Fitting a nanobody to a ubiquitin-like domain

The site on this ubiquitin-like domain from Oscillospiraceae poses a problem of mixed chemistry. Hydrophobic side chains on its strands lie beside loops rich in charged and polar groups. A binder must cover the oily surface while compensating any polar group it cuts off from water.

Target sequence: MVISMKKISVAVTVPALGNIYDFIVPDSLSVAHVQQLMARILCSEYGVQQGAEELSLFDKADGTVLRQECSFRQLGITDGAQLVLM

Starting nanobody: QVQLQESGGGLVQPGGSLRLSCAASGRTSSTYSDSWFRQAPGKEREFVATAKVRNGATFYADSVQGRFTVSRDNAKNTVYLQMNSLKPEDTAVYYCAIIIRLSPRSYEQYWGQGTQVTVSS

Computed backbone of the complex, before any changes:
């Protein structure tokens, strides 16, 4: 049995764009991988030019930066989490 | 190796303003983000505000959004928290914290000792 990918919904504030975006992401992907996907989606769907390599995800509740090598699952990030991409 | 010292706390009436300062010294050249936290008596420490150093981006806890502003003076290596429209529920010890990036995947957090803010008639 292949370990199934659990997906979670996260609300991501992007201060540079002045908006909050909902993303559905597998919780097994690394933060680094998720940041790249988010940057690509924002560019392709909203026409926004973001320097993806300079972006970071923060946990909005405690103000801490998410470690890039960890997955959301490893960090305990669950469905409905509020994050900041900046 | 990094030391943080908060100042600017005090007693203020509701509706008033205060500006907190956080002076950083030591190996601070790779500072990644600056944050403020607060802790009221008998409560857990809560997040207040964060600023990312490289691009100046900021975000705030919902309870202070629109009333508090975080800023940085890079020349003085000092972080500020401007607190306006203060309420009694803002009464707390305020702590600054910084995150130092040691490597692309390694971060370390340092804390100040705190400064008391009391909002009371």
């Amino acid at each position: 049995m292949v370990i199934s990918m659990k997906k979670i919904s996260v609300a991501v504030t992007v201060p540079a764009l002045g908006n909050i975006y909902d993303f559905i992401v597998p919780d097994s992907l690394s933060v680094a991988h998720v940041q790249q996907l988010m940057a690509r989606i924002l560019c392709s769907e909203y026409g926004v030019q973001q320097g993806a390599e300079e972006l970071s995800l923060f946990d909005k509740a405690d103000g801490t930066v998410l470690r890039q090598e960890c997955s959301f699952r490893q960090l305990g990030i669950t469905d409905g989490a509020q994050l900041v991409l900046m | 190796q990094v030391q943080l010292q908060e100042s600017g706390g005090g007693l203020v009436q509701p509706g008033g303003s205060l500006r907190l300062s956080c002076a950083a010294s030591g190996r601070t050249s790779s500072t990644y983000s600056d944050s403020w936290f607060r802790q009221a008596p008998g409560k857990e420490r809560e997040f207040v505000a964060t600023a990312k150093v490289r691009n100046g981006a900021t975000f705030y806890a919902d309870s202070v959004q629109g009333r508090f502003t975080v800023s940085r003076d890079n020349a003085k290596n000092t972080v500020y928290l401007q607190m306006n429209s203060l309420k009694p529920e803002d009464t707390a010890v305020y702590y600054c914290a910084i995150i130092i990036r040691l490597s692309p995947r390694s971060y370390e957090q340092y804390w100040g000792q705190g400064t008391q803010v009391t909002v009371s008639s």

Residues are numbered sequentially along each chain, not by an antibody scheme. All structures and binding changes here are computed, not measured. Every replacement is in the binder, and each variant is built on and compared with the working design, the best so far.

1. For the K52W variant, the predicted strength of binding shrinks sharply. In CDR2, K52 hydrogen-bonds to target S56 and the backbone of E54 and M86, while lying against F58 and M86. Tryptophan yields no reliable binding pose, probably because its rigid ring cannot reproduce the bonds of lysine's amino group.

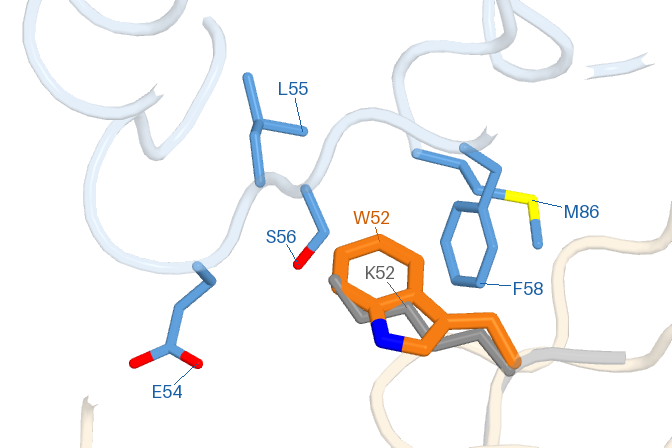
K52W overlaid on the earlier pose near target E54, S56 and M86, with the old side chain gray, the new one orange and target residues blue. Dashes in these pictures mark polar contacts in a single prediction; only those that persist from model to model count as bonds in the text.

2. Basically, K52W/A57V pushes predicted binding far downward. Valine adds bulk where CDR2's A57 meets target M86, but again no dependable pose emerges. K52W alone fails similarly, so we learn little about valine.

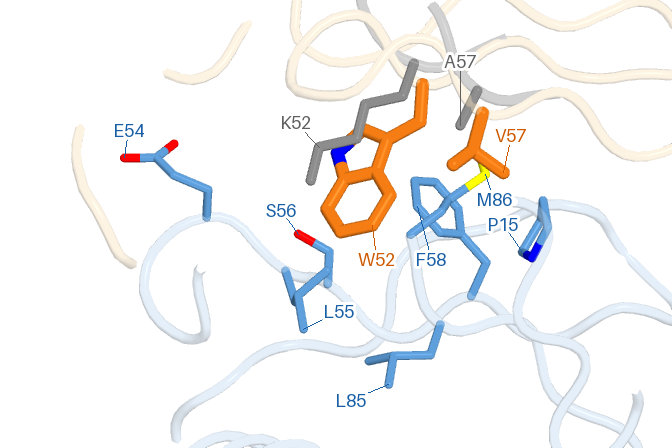
K52W/A57V overlaid on the earlier pose near target P15, S56 and M86.

3. K52L/N55K in the binder is expected to lower affinity greatly. N55, also in CDR2, only grazes target M86 beforehand, and the variant cannot be placed with confidence. Leucine is smaller than tryptophan but has no polar tip, suggesting that bulk is not the only issue at 52.

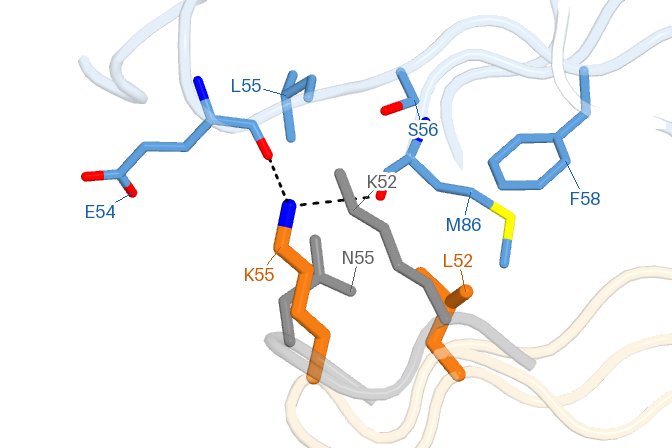
K52L/N55K near target E54, S56 and M86.

4. For the R105E variant, the predicted strength of binding persists. This CDR3 position rests against target E69 with either side chain, and glutamate adds a backbone hydrogen bond to target R67. Charge seems to matter little here. The starting nanobody remains the working design.

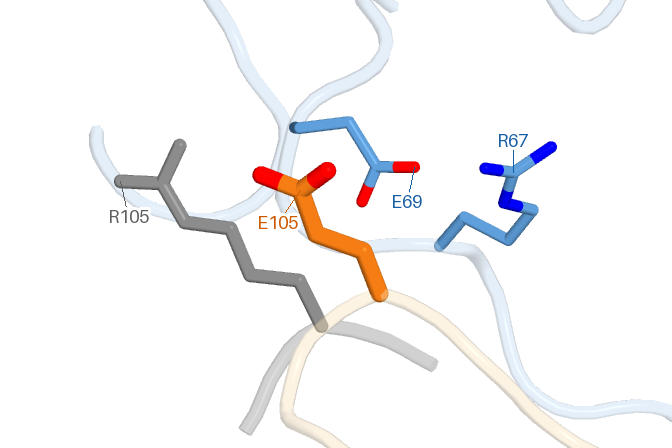
R105E near target R67 and E69.

5. Basically, A57Y pushes predicted binding upward. Alanine reaches only target M86, whereas tyrosine also covers P15 and A16 in a neighbouring loop. The ring plausibly buries more nonpolar surface, and A57Y enters the working design.

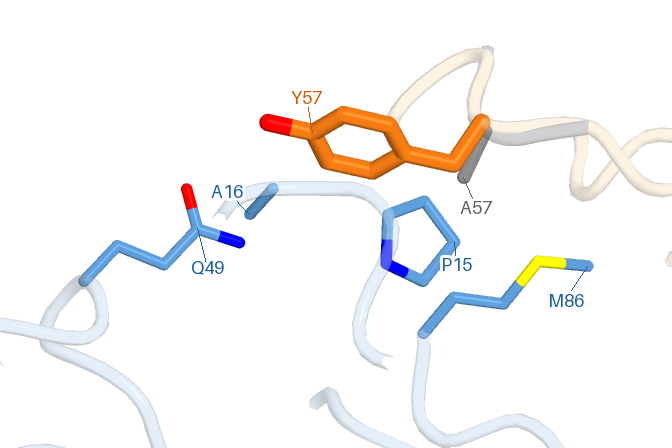
A57Y near target P15, A16 and M86.

6. N55Y/Y57L in the binder is expected to lower affinity steeply. Y55 hydrogen-bonds to target E54 and leans on it, but L57 keeps only M86, giving up P15 and A16. Uncovering that loop may be the cost, though the two effects are not separated.

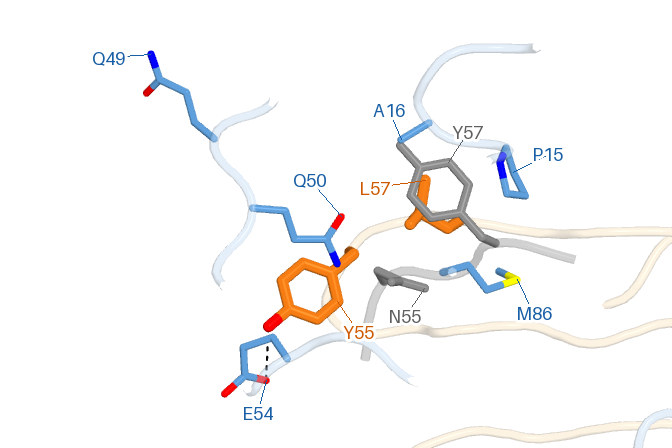
N55Y/Y57L near target P15, A16, E54 and M86.

7. For the Y32T/F59L/R105H variant, the predicted strength of binding shrinks markedly. In CDR1, T32 loses tyrosine's hydrogen bond to target S56 and finds no lasting partner. In CDR2, L59 retains target K60, V84 and M86 but lets go of F58 and G63. H105 moves to target A32. The smaller side chains probably leave the strands underfilled.

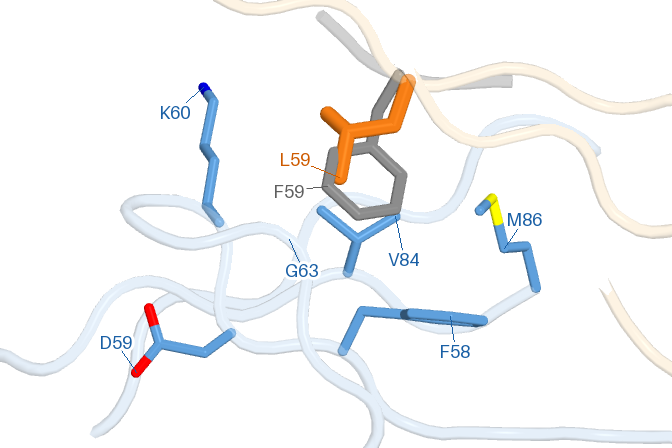
F59L near target F58, K60, G63, V84 and M86.

8. Basically, N55K pushes predicted binding downward. Light contact with target M86 gives way to light contact with E53. Elsewhere, binder Y32 gains a hydrogen bond to the target's E54 backbone, and binder R101 forms a salt bridge with E54. These gains leave the decline unexplained.

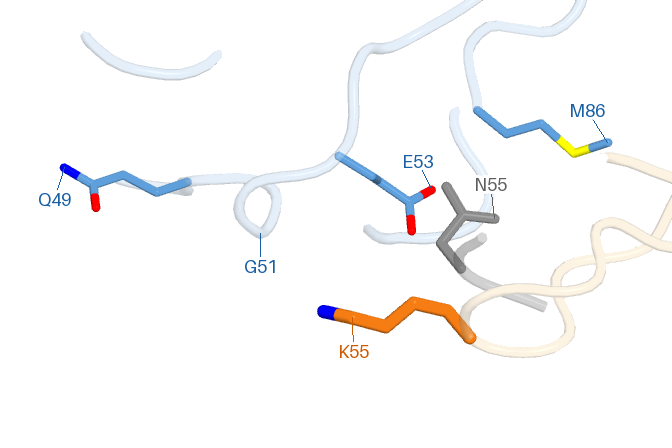
N55K near target E53 and M86.

9. K52I/I99L/R105Y in the binder is expected to lower affinity substantially. I52 sits against target F58 and M86 without lysine's hydrogen bonds to the backbone. In CDR3, L99 reaches target F58 and V65, and Y105 reaches A32 and Q68, while binder Y32 trades its bond to S56 for one to the M86 backbone. Extra packing apparently cannot make up for the missing amino group.

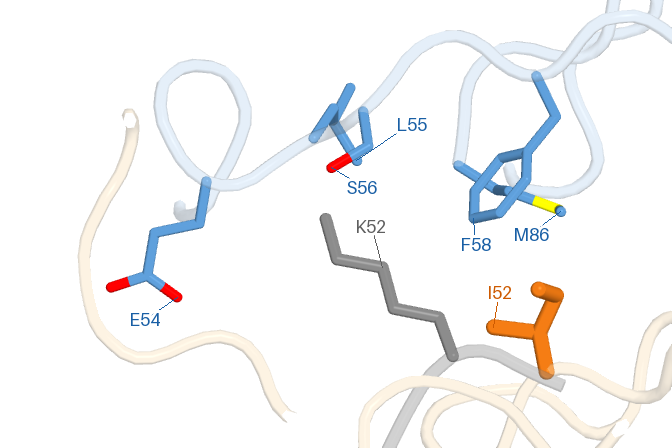
K52I near target E54, S56, F58 and M86.

10. For the K52F/N55G/Y57A variant, the predicted strength of binding shrinks drastically. No credible pose is found. The variant removes both the polar tip at 52 and the ring covering target P15 and A16, and glycine may loosen CDR2, so the cause cannot be narrowed to one replacement.

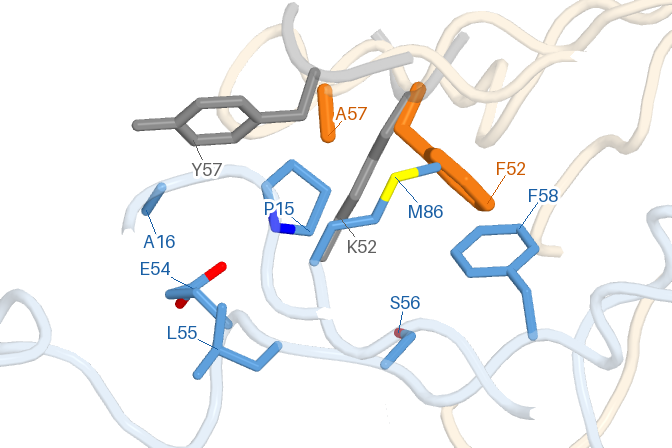
K52F/Y57A overlaid on the earlier pose near target P15, A16, E54 and M86.

11. Basically, Y57I/R105K pushes predicted binding a long way downward. I57 keeps target P15 and M86 but misses A16, while K105, like arginine, merely brushes E69. Binder T50 also loses target F58, and binder F59 loses G63. CDR2 may seat less well without the tyrosine.

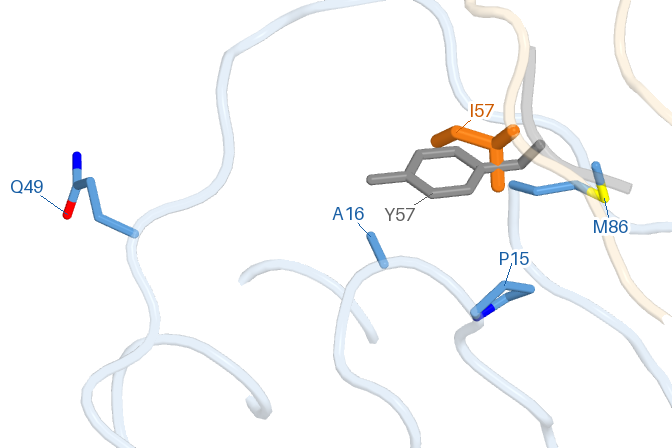
Y57I near target P15, A16 and M86.

12. K52R/Y57I/P104Q in the binder is expected to lower affinity. R52 preserves the hydrogen bonds to the target backbone at E54 and M86, I57 reaches P15, A16 and M86, and Q104 in CDR3 skims Q68. However, binder F59 slips off target F58 and G63. The loss is milder than with any hydrophobic residue tried at 52, consistent with a need for a charged hydrogen-bond donor.

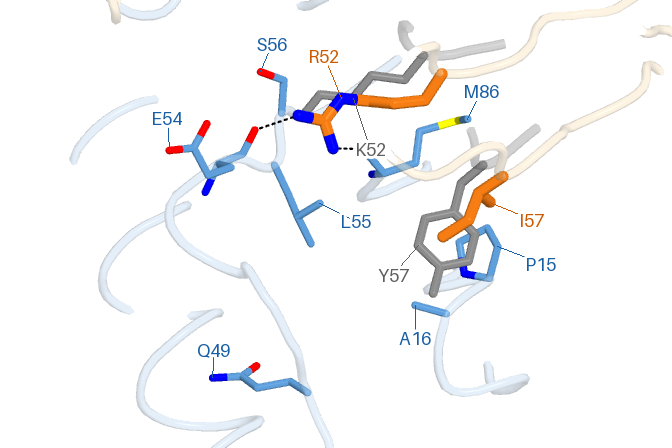
K52R/Y57I near target P15, A16, E54 and M86.

13. For the F59W/Y107D variant, the predicted strength of binding shrinks. W59 keeps phenylalanine's partners except target M86, and binder Y57 loses P15 and M86. D107 in CDR3 makes only faint contact with target V65 and Q68. The larger ring may displace its CDR2 neighbour, although aspartate could contribute too.

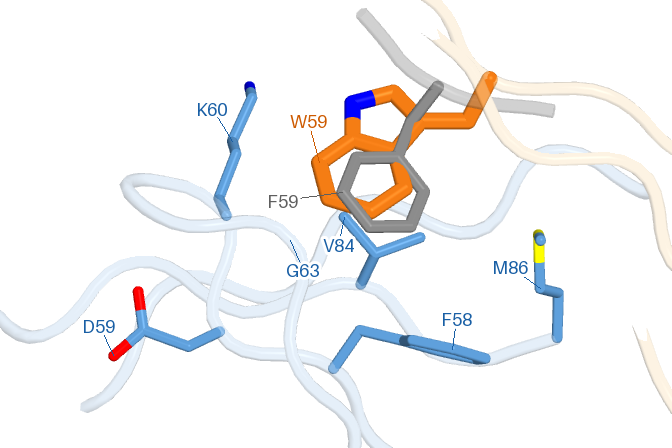
F59W near target F58, V84 and M86.

14. Basically, Y32L/R105G pushes predicted binding upward. Leucine gives up the hydrogen bond to target S56 and settles against V65, a good hydrophobic match. G105 lies lightly by target R67 and E69, and binder R101 pairs with target E54. That salt bridge also appears with N55K, so it alone is unlikely to explain the gain. Both replacements join the working design.

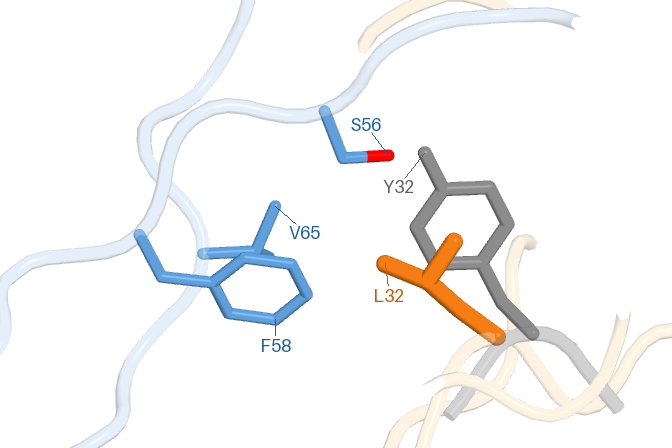
Y32L near target S56, F58 and V65.

15. T50L/N55Y/F59T in the binder is expected to lower affinity severely. In CDR2, L50 gains firmer contact with target F58, V84 and M86, and Y55 hydrogen-bonds to E54 in place of asparagine's bonds to E53 and the M86 backbone. T59 retains only target V84. Binder F37 takes over target A61, D62 and G63 from framework neighbour F47, suggesting that the interface shifts, perhaps for want of the ring at 59.

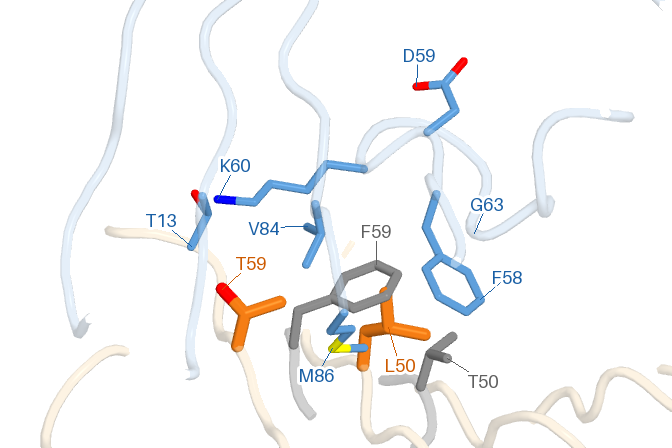
T50L/F59T near target F58, K60, V84 and M86.

16. For the L32T/G105K variant, the predicted strength of binding shrinks. T32 loses target V65, K105 only grazes Q68 and E69, and binder R101's salt bridge to target E54 disappears. Threonine again finds no stable partner at 32, perhaps because it is too short.

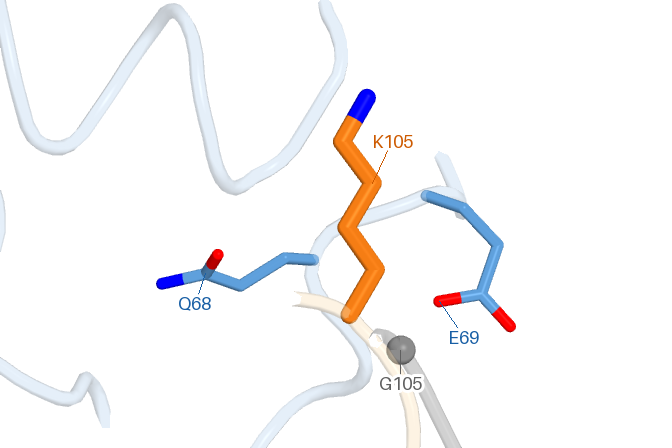
G105K near target Q68 and E69.

17. Basically, R54S/I99V/L102R pushes predicted binding upward. S54 in CDR2 drops a faint contact with target E54, V99 eases away from V65, and position 102 has no consistent partner before or after. Elsewhere, binder T50 gains a hydrogen bond to the target's G63 backbone, and binder R101 gains one to Q68. The benefit may therefore be indirect, and all three replacements are kept.

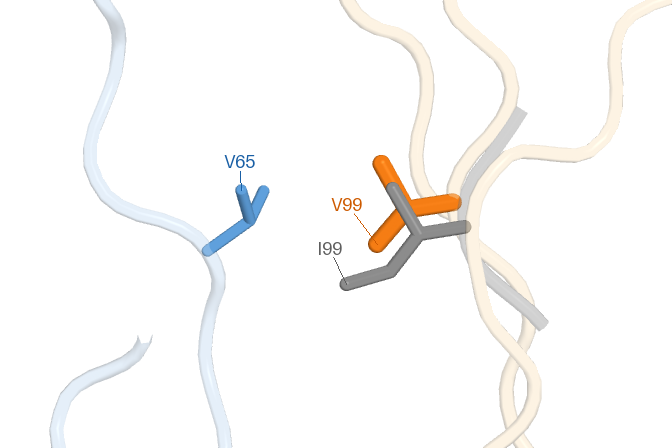
I99V near target V65.

This last variant is the best overall. It carries Y32L/R54S/A57Y/I99V/L102R/R105G and is predicted to bind far better than the starting nanobody, with a confidently modelled interface.

Final nanobody: QVQLQESGGGLVQPGGSLRLSCAASGRTSSTLSDSWFRQAPGKEREFVATAKVSNGYTFYADSVQGRFTVSRDNAKNTVYLQMNSLKPEDTAVYYCAIVIRRSPGSYEQYWGQGTQVTVSS

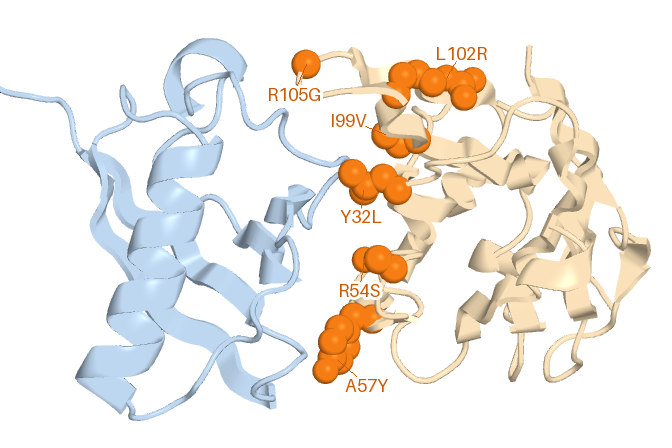
The final complex, with the target pale blue, the binder pale orange and side chains that differ from the start as orange spheres.

For this target, the predictions favor an interface centred on CDR2, with lysine at 52 bonding to target S56 and the backbone of E54 and M86. They favor tyrosine at 57 over target P15, A16 and M86, and phenylalanine at 59 across F58, K60, G63, V84 and M86. Leucine at 32 suits target F58 and V65, though it is only tested alongside glycine at 105.

Around this core, the modelled complex has binder R101 engaging target E54 and Q68, binder T50 bonding to the G63 backbone, binder F47 covering the A61 to G63 loop, and binder D62 pairing with target K60. Position 105 appears to need no particular charge.

The predictions argue against hydrophobic residues at 52 and lysine at 55. More tentatively, since the evidence comes from combined replacements, they argue against aliphatic residues at 57, threonine at 32, and either shrinking or enlarging the ring at 59.